Mutating a minibinder against a Corynebacterium WYL domain-containing protein

The target is a WYL domain-containing protein from Corynebacterium: MGRQDKAVHRLTNLVFALQEADRQGGRMLTPEWIRRNVDGYADSTQEAFQRRLIRDITTLGRAGVPLEQRSAGADGGTAYRLLTDRYELPEVSFTPEEAAVLGMAGDLGESSELGVFARSGWTKLAAAGVRRDLSEAPVFTTVNDSHRLSAEVLNNILTVIRAGLRMSFDYVATPTSEPVRRTMDPWALVPLQDRLFLVGHDIDRDAPRSFRVLRIAKVYGKRTPATHPRPETNLQEVVEKSLRALHQRVDAVLTIPEGMAHELAAAGERRADGRTELLDVDRTWLARTAAGFAPDVIVHEPADVRADVIALLKGVSR

The starting minibinder is: MKMKFNFIELMELYINADELKYLWENEYGLKELAKIMKRAMDKFAKAYPKQIKFIKKIIKFFR

A model of the two together, with the target as the first chain:
């Protein structure tokens, strides 16, 4: 390993140690801590170490790393931390597509669908370094979905978007579902958390929708021009709305007779009108549990949960 | 859309962007995504020449 490579490795380790300490409430790092815990500072003498550390701090400052340095008490020692609560850099403008791919990059290396694709030793080392103070190693098995993304599907979607065309595709909502053909005027691929979504105007529903790309099995490009242009709005909000609908946090209003359905009653607060309000509860749990106490427990809101309960009851009464 | 970054956010994002661009272009055949990512990375390099120069040294060290 060359001299410049050793310096880059050491500077990288120092930056990530500062980042981790900052995540721990803005903890200051002392030279003594750095010498013990940051790889690359095993100099033979204290004086050589101190000169190297000072040089490295100066190098980070010149590269634009925002550092705070202060005396650590009466001993006159120096301590360092990142200034992460300030935006130090000028604004940059991105197109929605650019912001989308950057969002996917932002999720890389954390239990994401994309994390398994990391090839760089630095990304893996940085993740391990961040977690050393937290006593955990990266768990590869938490990122299964990323290796299941189809290059063919992704390329076909992007081709249709760039051509301004309507597309049709087979969508498999659950692993056991039959494919359902969908048609949309596609706008963008939008990452959110550890997932990738196709967002556009759903022709079948005549409304904006998002579809998880992992669940798209086949893409059929249409030769028909798209007629619903990308809105100026934040497409991430479309995806977030779709996720809330799928992942099931709702506010609900029920009638629960006194002394009945203690599980539901405990999840909520009784109102003066005798109804029970449940906040931020699991939609699937709510529908199934309420159906178990029908007809005595009534879901008033939201209407889609009430409809699900009715549908469950019709299935059982057969 | 206008975005602001501190240095750590920029560094992590740029390195991950380079990693994904490489994989998309060279291993998964997702060339259109790689082109979009390259445009975004080039905007960072224009806006933050000192920071990106340092970050590129980190990337070269890990290939």
């Amino acid at each position: 390993m060359g001299r410049q490579d050793k310096a880059v490795h050491r500077l990288t380790n120092l930056v990530f140690a500062l980042q981790e300490a900052d995540r721990q409430g803005g903890r200051m790092l002392t030279p003594e801590w750095i010498r013990r815990n940051v790889d690359g500072y095993a100099d033979s003498t204290q004086e050589a170490f101190q000169r190297r550390l000072i040089r490295d701090i100066t190098t980070l400052g010149r590269a634009g790393v925002p550092l705070e340095q202060r005396s650590a008490g009466a001993d006159g020692g120096t301590a360092y931390r990142l200034l992460t609560d300030r935006y130090e850099l000028p604004e940059v403008s991105f197109t929605p597509e650019e912001a989308a791919v950057l969002g996917m990059a932002g999720d890389l290396g954390e239990s994401s669908e994309l994390g398994v694709f990391a090839r760089s030793g630095w990304t893996k080392l940085a993740a391990a370094g961040v977690r050393r103070d937290l006593s955990e190693a990266p768990v590869f098995t938490t990122v299964n979905d990323s290796h299941r993304l189809s290059a063919e599907v992704l390329n076909n979607i992007l081709t249709v978007i760039r051509a301004g065309l309507r597309m049709s595709f087979d969508y498999v909502a659950t692993p056991t579902s039959e494919p359902v053909r969908r048609t949309m005027d596609p706008w963008a691929l939008v990452p959110l958390q550890d997932r990738l979504f196709l967002v556009g105007h759903d022709i079948d529903r005549d409304a904006p929708r998002s579809f998880r790309v992992l669940r798209i099995a086949k893409v059929y490009g249409k030769r028909t021009p798209a007629t619903h242009p990308r809105p100026e709005t934040n497409l991430q909000e479309v995806v977030e709305k779709s996720l809330r609908a799928l992942h099931q946090r709702v506010d609900a209003v029920l009638t629960i007779p006194e002394g009945m359905a203690h599980e539901l009653a405990a999840a909520g607060e009784r109102r003066a009108d005798g109804r029970t309000e449940l906040l931020d509860v699991d939609r699937t749990w709510l529908a199934r549990t309420a159906a178990g106490f029908a007809p005595d427990v009534i879901v008033h809101e939201p209407a889609d949960v009430r409809a699900d309960v009715i549908a469950l009851l019709k299935g059982v009464s057969r | 859309m206008k975005m602001k970054f501190n240095f750590i956010e920029l560094m992590e994002l740029y390195i991950n962007a380079d990693e994904l661009k490489y994989l998309w272009e060279n291993e998964y055949g997702l060339k259109e995504l790689a082109k979009i990512m390259k445009r975004a990375m080039d905007k960072f390099a224009k806006a933050y020449p000192k920071q990106i120069k340092f970050i590129k040294k980190i990337i070269k060290f890990f290939r």

All structures and effects here are computed rather than measured, each outcome reflecting how a predicted interface is rated.

Could Leu23Ile/Phe62Arg strengthen binding? In the starting binder, Leu23 in helix 1 rests against target Phe117, Ala118 and Arg119, and Phe62 in helix 3 against target Trp122 and Leu125.

No, predicted binding stays about level, so the starting design remains the current lead. Contacts with target Ala118 and Leu125 disappear, as does a hydrogen bond from binder Glu19, suggesting that these contribute little.

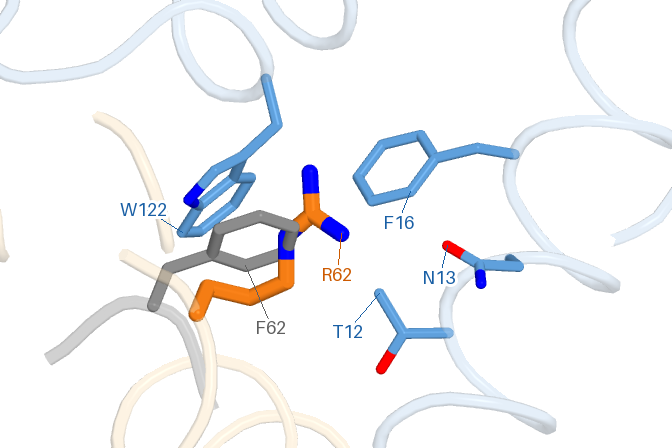
Phe62Arg, with the old side chain gray, the new one orange, and target residues including Phe16 and Trp122 blue. Only one of the repeated predictions is pictured each time, with dashes for its possible hydrogen bonds; the text follows the consensus of the predictions, so the two can differ.

Is Glu32Ala/Phe44Tyr likely to hurt the interaction? In binder helix 2, Glu32 forms a salt bridge with target Arg162, and Phe44 lies against target Phe94 and Leu102.

Yes, it is predicted to hurt and is dropped. Ala32 cannot make the bridge, while Tyr44 keeps both neighbors and adds target Val92. Either the lost charge pair or a hydroxyl in a nonpolar patch could be responsible.

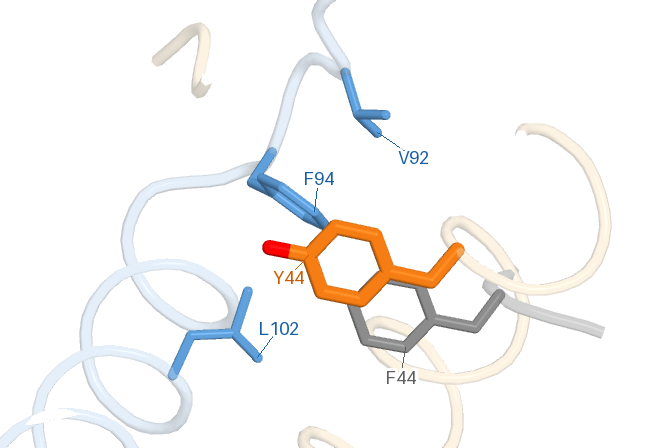
Phe44Tyr with target Val92, Phe94 and Leu102.

Would Tyr28Phe/Leu30Asp leave binding unaffected? Binder Tyr28 in helix 1 touches target Phe117, and Leu30 in the following loop touches target Leu154.

Yes, modelled binding is essentially unaffected, and the current lead stays. The binder shifts, Phe28 meets target Leu158, and Asp30 has no stable partner. Neither original contact appears essential.

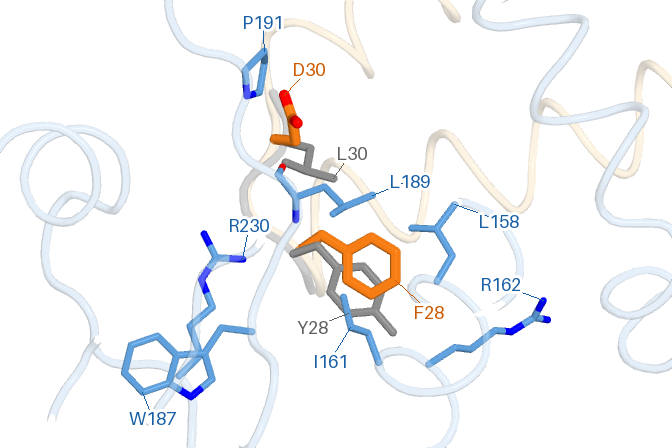
Tyr28Phe/Leu30Asp with target residues including Leu158, Arg162 and Leu189.

Could Glu19Ile/Tyr28Leu/Phe62Leu boost binding? Glu19, in binder helix 1, forms a salt bridge with target Arg119 and hydrogen bonds to the backbone there and at Ser120. Binder Tyr28 touches target Phe117, and Phe62 touches target Trp122 and Leu125.

Yes, predicted binding improves, and this mutant becomes the current lead. The binder repositions: Ile19 and Leu62 meet target Trp122, Leu28 has no lasting contact, and binder Phe54 gains target Val15 and Val65. Better nonpolar packing may outweigh the lost polar bonds, though no single mutation can be credited.

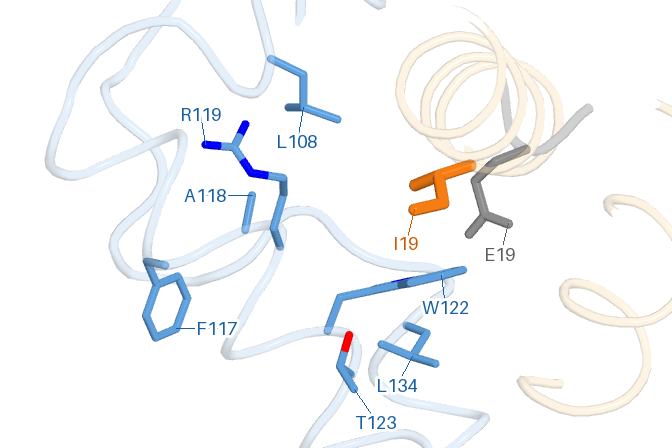
Glu19Ile with target residues including Leu108, Arg119 and Trp122.

Should we expect Met1Leu/Lys50Trp/Lys60Leu to harm the interaction? Met1, in the binder's strand, pairs its backbone with target Phe94 and touches target Ala99. In helix 3, Lys50 grazes target Arg62 and Ala63, while Lys60 has no regular partner.

Yes, computed binding weakens, and the mutant is set aside. Leu1 keeps the backbone bond but loses target Ala99, and binder Phe5, Phe7 and Gln51 each lose a contact. Neither Trp50 nor Leu60 engages the target, so their nonpolar surface apparently offers no compensation.

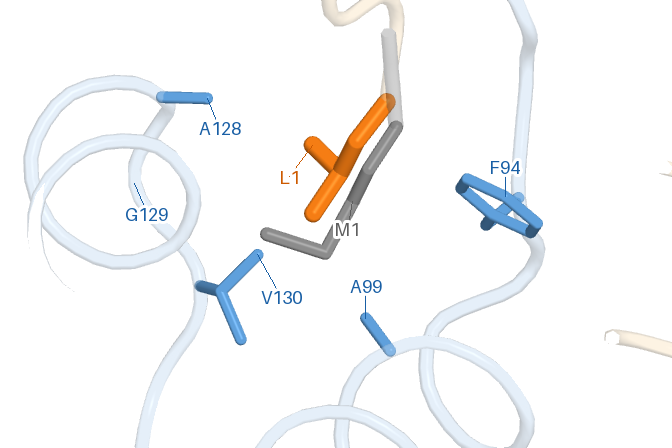
Met1Leu with target residues including Phe94 and Ala99.

Is it true that Ile8Glu/Tyr22Phe/Lys43Arg would leave binding unchanged? In binder helix 1, Ile8 touches target Gln19, Leu82 and Thr84, while Tyr22 is currently unengaged. Lys43 in helix 2 touches target Phe94, pairs with target Glu98 and hydrogen bonds to the target's Ser93 backbone.

Yes, the prediction barely moves, so the current lead stands. Arg43 keeps the salt bridge but loses the hydrogen bond. Glu8 pairs with target Arg23 yet sits near target Asp22, so attraction and repulsion may cancel.

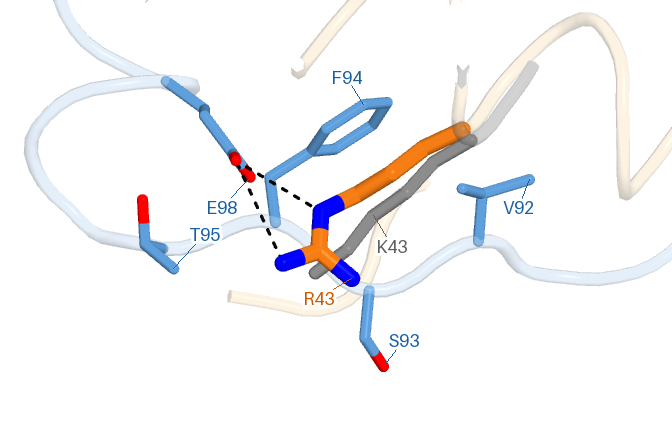
Lys43Arg with target residues including Ser93, Phe94 and Glu98.

Could Leu23Ala/Gln51Gly/Ile58Val tighten binding? Binder Leu23 now lacks a stable contact. In helix 3, Gln51 lies against target Gly64 and Leu89, and Ile58 against target Phe16.

No, it is expected to reduce binding and is not kept. Gly51 only brushes target Ala63, Val58 meets target Val8, and binder Phe54 loses target Val65. Smaller side chains and a flexible glycine may seat helix 3 less securely.

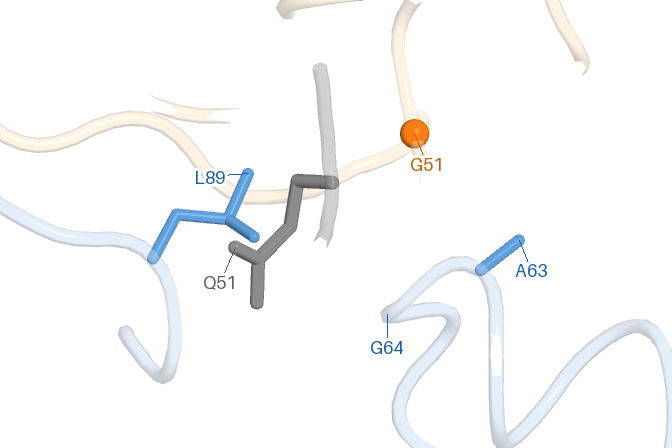
Gln51Gly with target Ala63, Gly64 and Leu89.

Is Ile8Ser/Lys31Glu likely to weaken the interaction? Binder Ile8 contacts target Gln19, Leu82 and Thr84, while Lys31 in helix 2 just reaches target Asn155.

No, it is predicted to help, and this mutant becomes the current lead. Ser8 hydrogen bonds to target Gln19 through both backbone and side chain, while binder Glu12 gives up its bond to that residue. Glu31 makes no lasting contact. The new bonds may explain the gain, but the charge reversal could also matter.

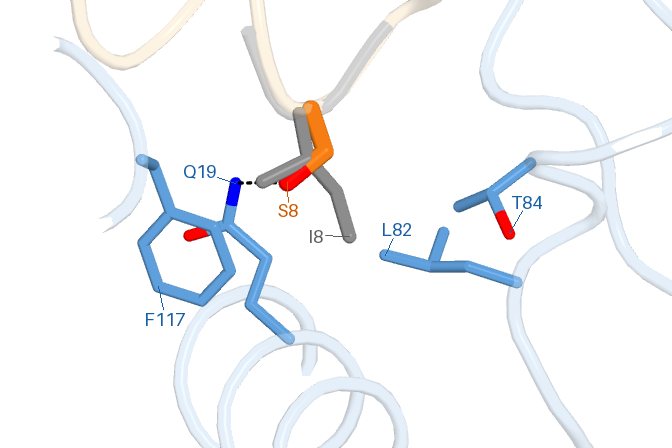
Ile8Ser with target residues including Gln19, Leu82 and Thr84.

Would binding be indifferent to Glu12Gln/Lys50Glu/Gln51Arg? Glu12 in binder helix 1 now has no firm partner, Lys50 skims target Arg62 through Gly64, and Gln51 rests on target Gly64.

Yes, computed binding is about the same, and the current lead is retained. In a shifted pose, Arg51 hydrogen bonds to the target's Gly64 backbone and touches target Leu89, while Gln12 and Glu50 make only glancing contacts. The contacts do not explain why the added bond brings no gain.

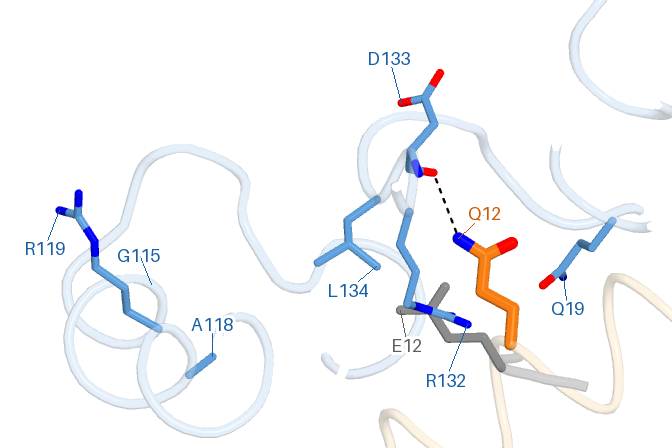
Glu12Gln with target residues including Gln19 and Arg119.

Could Phe5Lys/Glu27Ala/Leu28Ala improve binding? Phe5, in the loop after the binder's strand, touches target Phe94 and shares a backbone hydrogen bond with target Leu89. Glu27 and Leu28 in helix 1 have no consistent partners.

No, modelled binding stays level, and the mutations are not carried forward. Lys5 merely grazes target Tyr87 and Leu89. Binder Met3 and Phe44 gain contacts with target Leu102 and Val92, respectively, perhaps compensating for the missing ring.

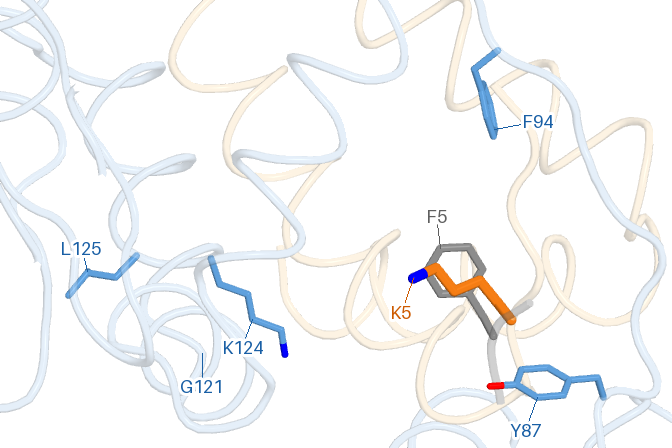
Phe5Lys with target residues including Tyr87 and Phe94.

Might Ala17Met/Leu20Trp damage the interaction? In binder helix 1, Ala17 lightly touches target Leu102 and Ala105, and Leu20 nestles against target Met104, Ala105 and Leu108.

No, the predicted interaction stays much the same, as does the current lead. Met17 reaches target Leu102, but binder Ala40 loses that contact and Trp20 loses target Met104. The extra bulk seems to redistribute packing without improving it.

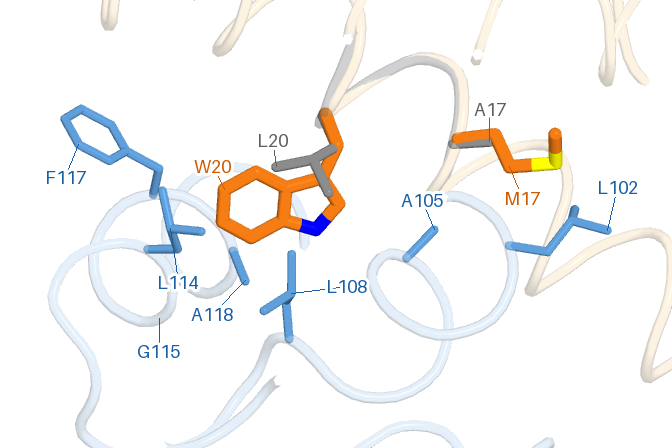
Ala17Met/Leu20Trp with target residues including Leu102, Ala105 and Leu108.

Is it true that Ser8Arg/Leu30Asn would make no difference? Binder Ser8 hydrogen bonds to target Gln19, and loop residue Leu30 is now unengaged.

Yes, essentially none is predicted, so the current lead holds. Arg8 trades the hydrogen bonds for packing and a salt bridge with target Asp22, possibly offset by repulsion from target Arg23. Asn30 finds no partner.

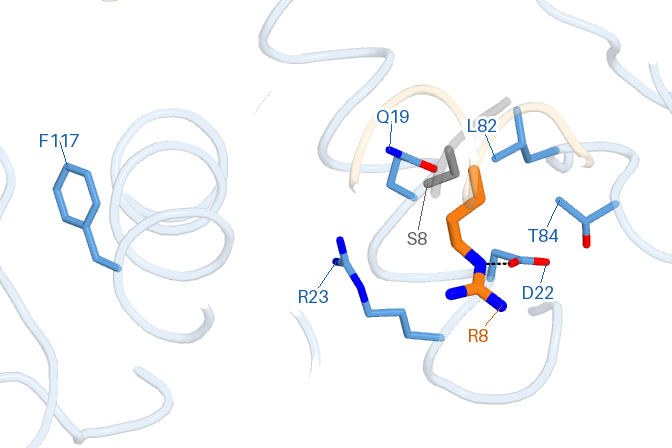
Ser8Arg with target residues including Gln19, Asp22 and Arg23.

Could Ala40Tyr/Phe61Leu raise affinity? Ala40 in binder helix 2 fits against target Phe94, Glu98 and Leu102, and Phe61 in helix 3 against target Val8 and His9.

No, predicted binding falls sharply, and the mutant is dropped. Tyr40 exchanges target Phe94 for Val101, while binder Ile36 and Arg39 lose their hold on target Glu98, including a salt bridge. Leu61 keeps its neighbors and adds target Thr12. Crowding by tyrosine is a plausible cause, although its effect is not isolated.

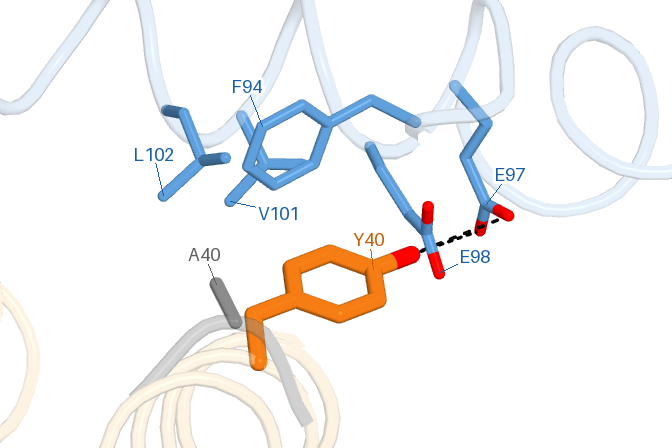
Ala40Tyr with target residues including Phe94, Glu98, Val101 and Leu102.

Is Phe54Met/Ile58Tyr likely to impair the interaction? In binder helix 3, Phe54 sits among target Leu11, Val15, Leu60, Ala63 and Val65, and Ile58 now touches target Thr12.

Yes, the computed loss is large, and the current lead stays. Met54 retains only target Val15 and Val65, while Tyr58 meets target Thr12 and Phe16. Methionine may fill the nonpolar pocket less well than a ring, and the bulkier Tyr58 may contribute too.

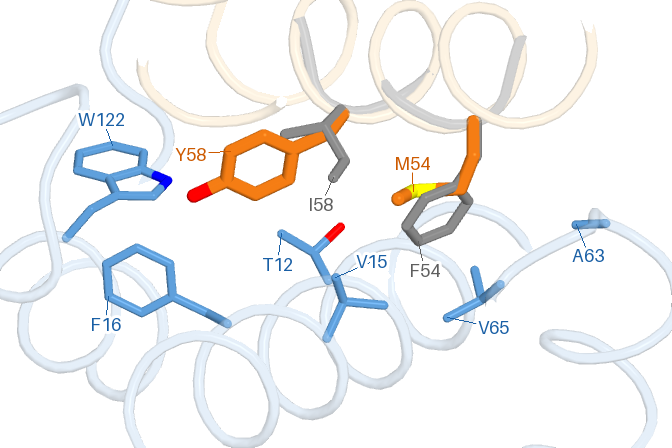
Phe54Met/Ile58Tyr with target residues including Thr12, Val15, Phe16 and Val65.

Would Glu12Asp/Leu30Asn leave binding as it is? Neither Glu12 in binder helix 1 nor Leu30 in the loop holds a stable target contact.

No, binding is predicted to rise, and this mutant becomes the current lead. Asp12 hydrogen bonds to target Gln19 and forms a salt bridge with target Arg23. Binder Tyr22, Leu23 and Leu28 gain target Leu158, Leu189 and Pro191, respectively. Asn30 stays unengaged and brought no gain alongside Ser8Arg, so the shorter acid, perhaps better placed, is the likelier contributor.

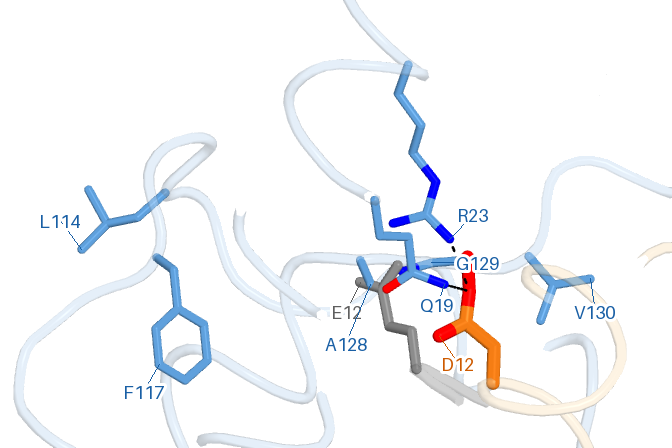
Glu12Asp with target residues including Gln19 and Arg23.

Could Lys4Ser/Phe7His enhance binding? Binder loop residue Lys4 lies along target Tyr87 and Glu91, and Phe7 in helix 1 covers target Val65 and Pro66.

No, modelled binding declines, and the mutant is discarded. Ser4 hydrogen bonds to target Glu88 but loses target Tyr87, and binder Asn6 and Asp12 each lose a hydrogen bond. His7 keeps both nonpolar neighbors, though its more polar ring may suit them less well.

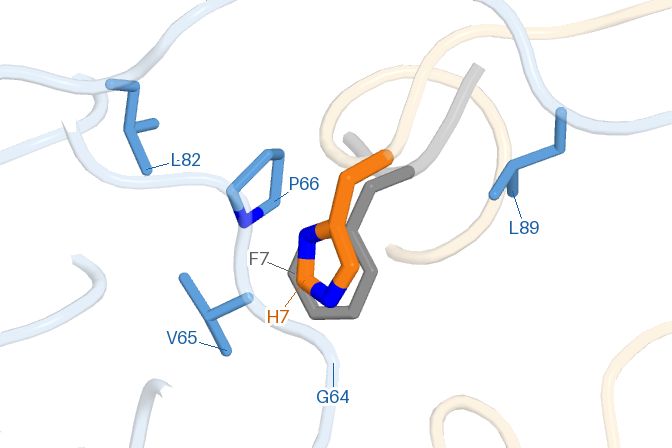
Phe7His with target residues including Val65 and Pro66.

Would Lys4Leu/Phe5Glu/Glu27Leu hurt the interaction? In the binder's first loop, Lys4 touches target Tyr87 and Glu91, and Phe5 touches target Phe94. Glu27 in helix 1 skims a target patch including Ile161, Trp187 and Leu189.

Yes, it is expected to hurt, so the current lead remains. The binder shifts, all three new residues make only faint contacts, and binder Met1 and Met3 lose their backbone bonds to target Phe94 and Val92. Removing a positive charge and adding a negative one near target Glu88 and Glu91 may disturb this strand pairing.

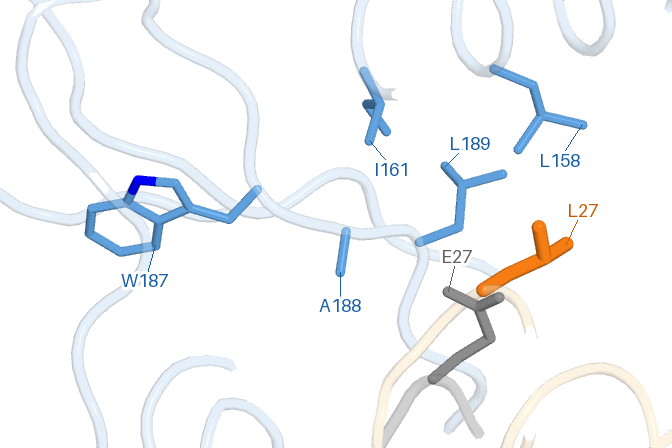
Glu27Leu with target residues including Leu158, Trp187 and Leu189.

The best design overall carries Ile8Ser/Glu12Asp/Glu19Ile/Tyr28Leu/Leu30Asn/Lys31Glu/Phe62Leu and is predicted to bind far better than the start, with a confidently modelled interface: MKMKFNFSELMDLYINADILKYLWENELGNEELAKIMKRAMDKFAKAYPKQIKFIKKIIKFLR

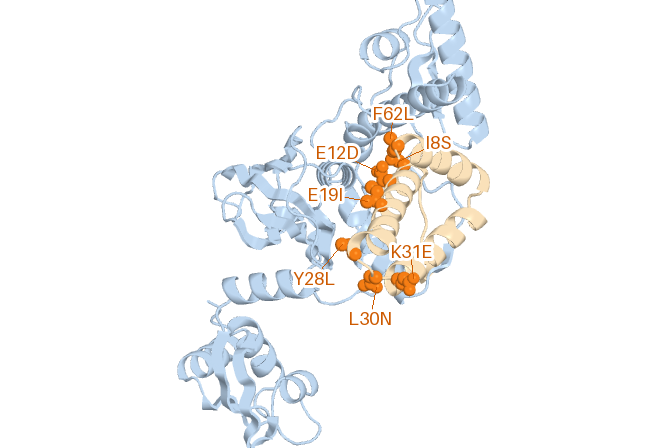
The final complex, with the target pale blue, the binder pale orange and side chains that differ from the start as orange spheres.

For this target, the predictions favor a broad nonpolar interface with well-placed polar bonds, although every mutant combines changes, so single-position preferences are inferences. Binder Met1 and Met3 pair their backbones with target Phe94 and Val92, with Lys4 retained beside them. Phenylalanine suits binder position 54 in the pocket around target Val15 and Val65, position 7 against target Val65 and Pro66, and position 44 against target Phe94 and Leu102. Binder position 40 favors a small side chain, with positive residues at 39 and 43 facing the acidic patch at target Glu97 and Glu98. Serine at binder position 8 and aspartate at 12 suit the polar patch at target Gln19 and Arg23.

The predictions disfavor mutants that put bulk at binder position 40, replace the phenylalanine at 7, 44 or 54, exchange Lys4 or Ile58, introduce glycine at 51, or break the strand pairing. They show no benefit from adding a salt bridge beside a like charge, or from large nonpolar residues at binder positions 50 and 60, where these find nothing to pack against.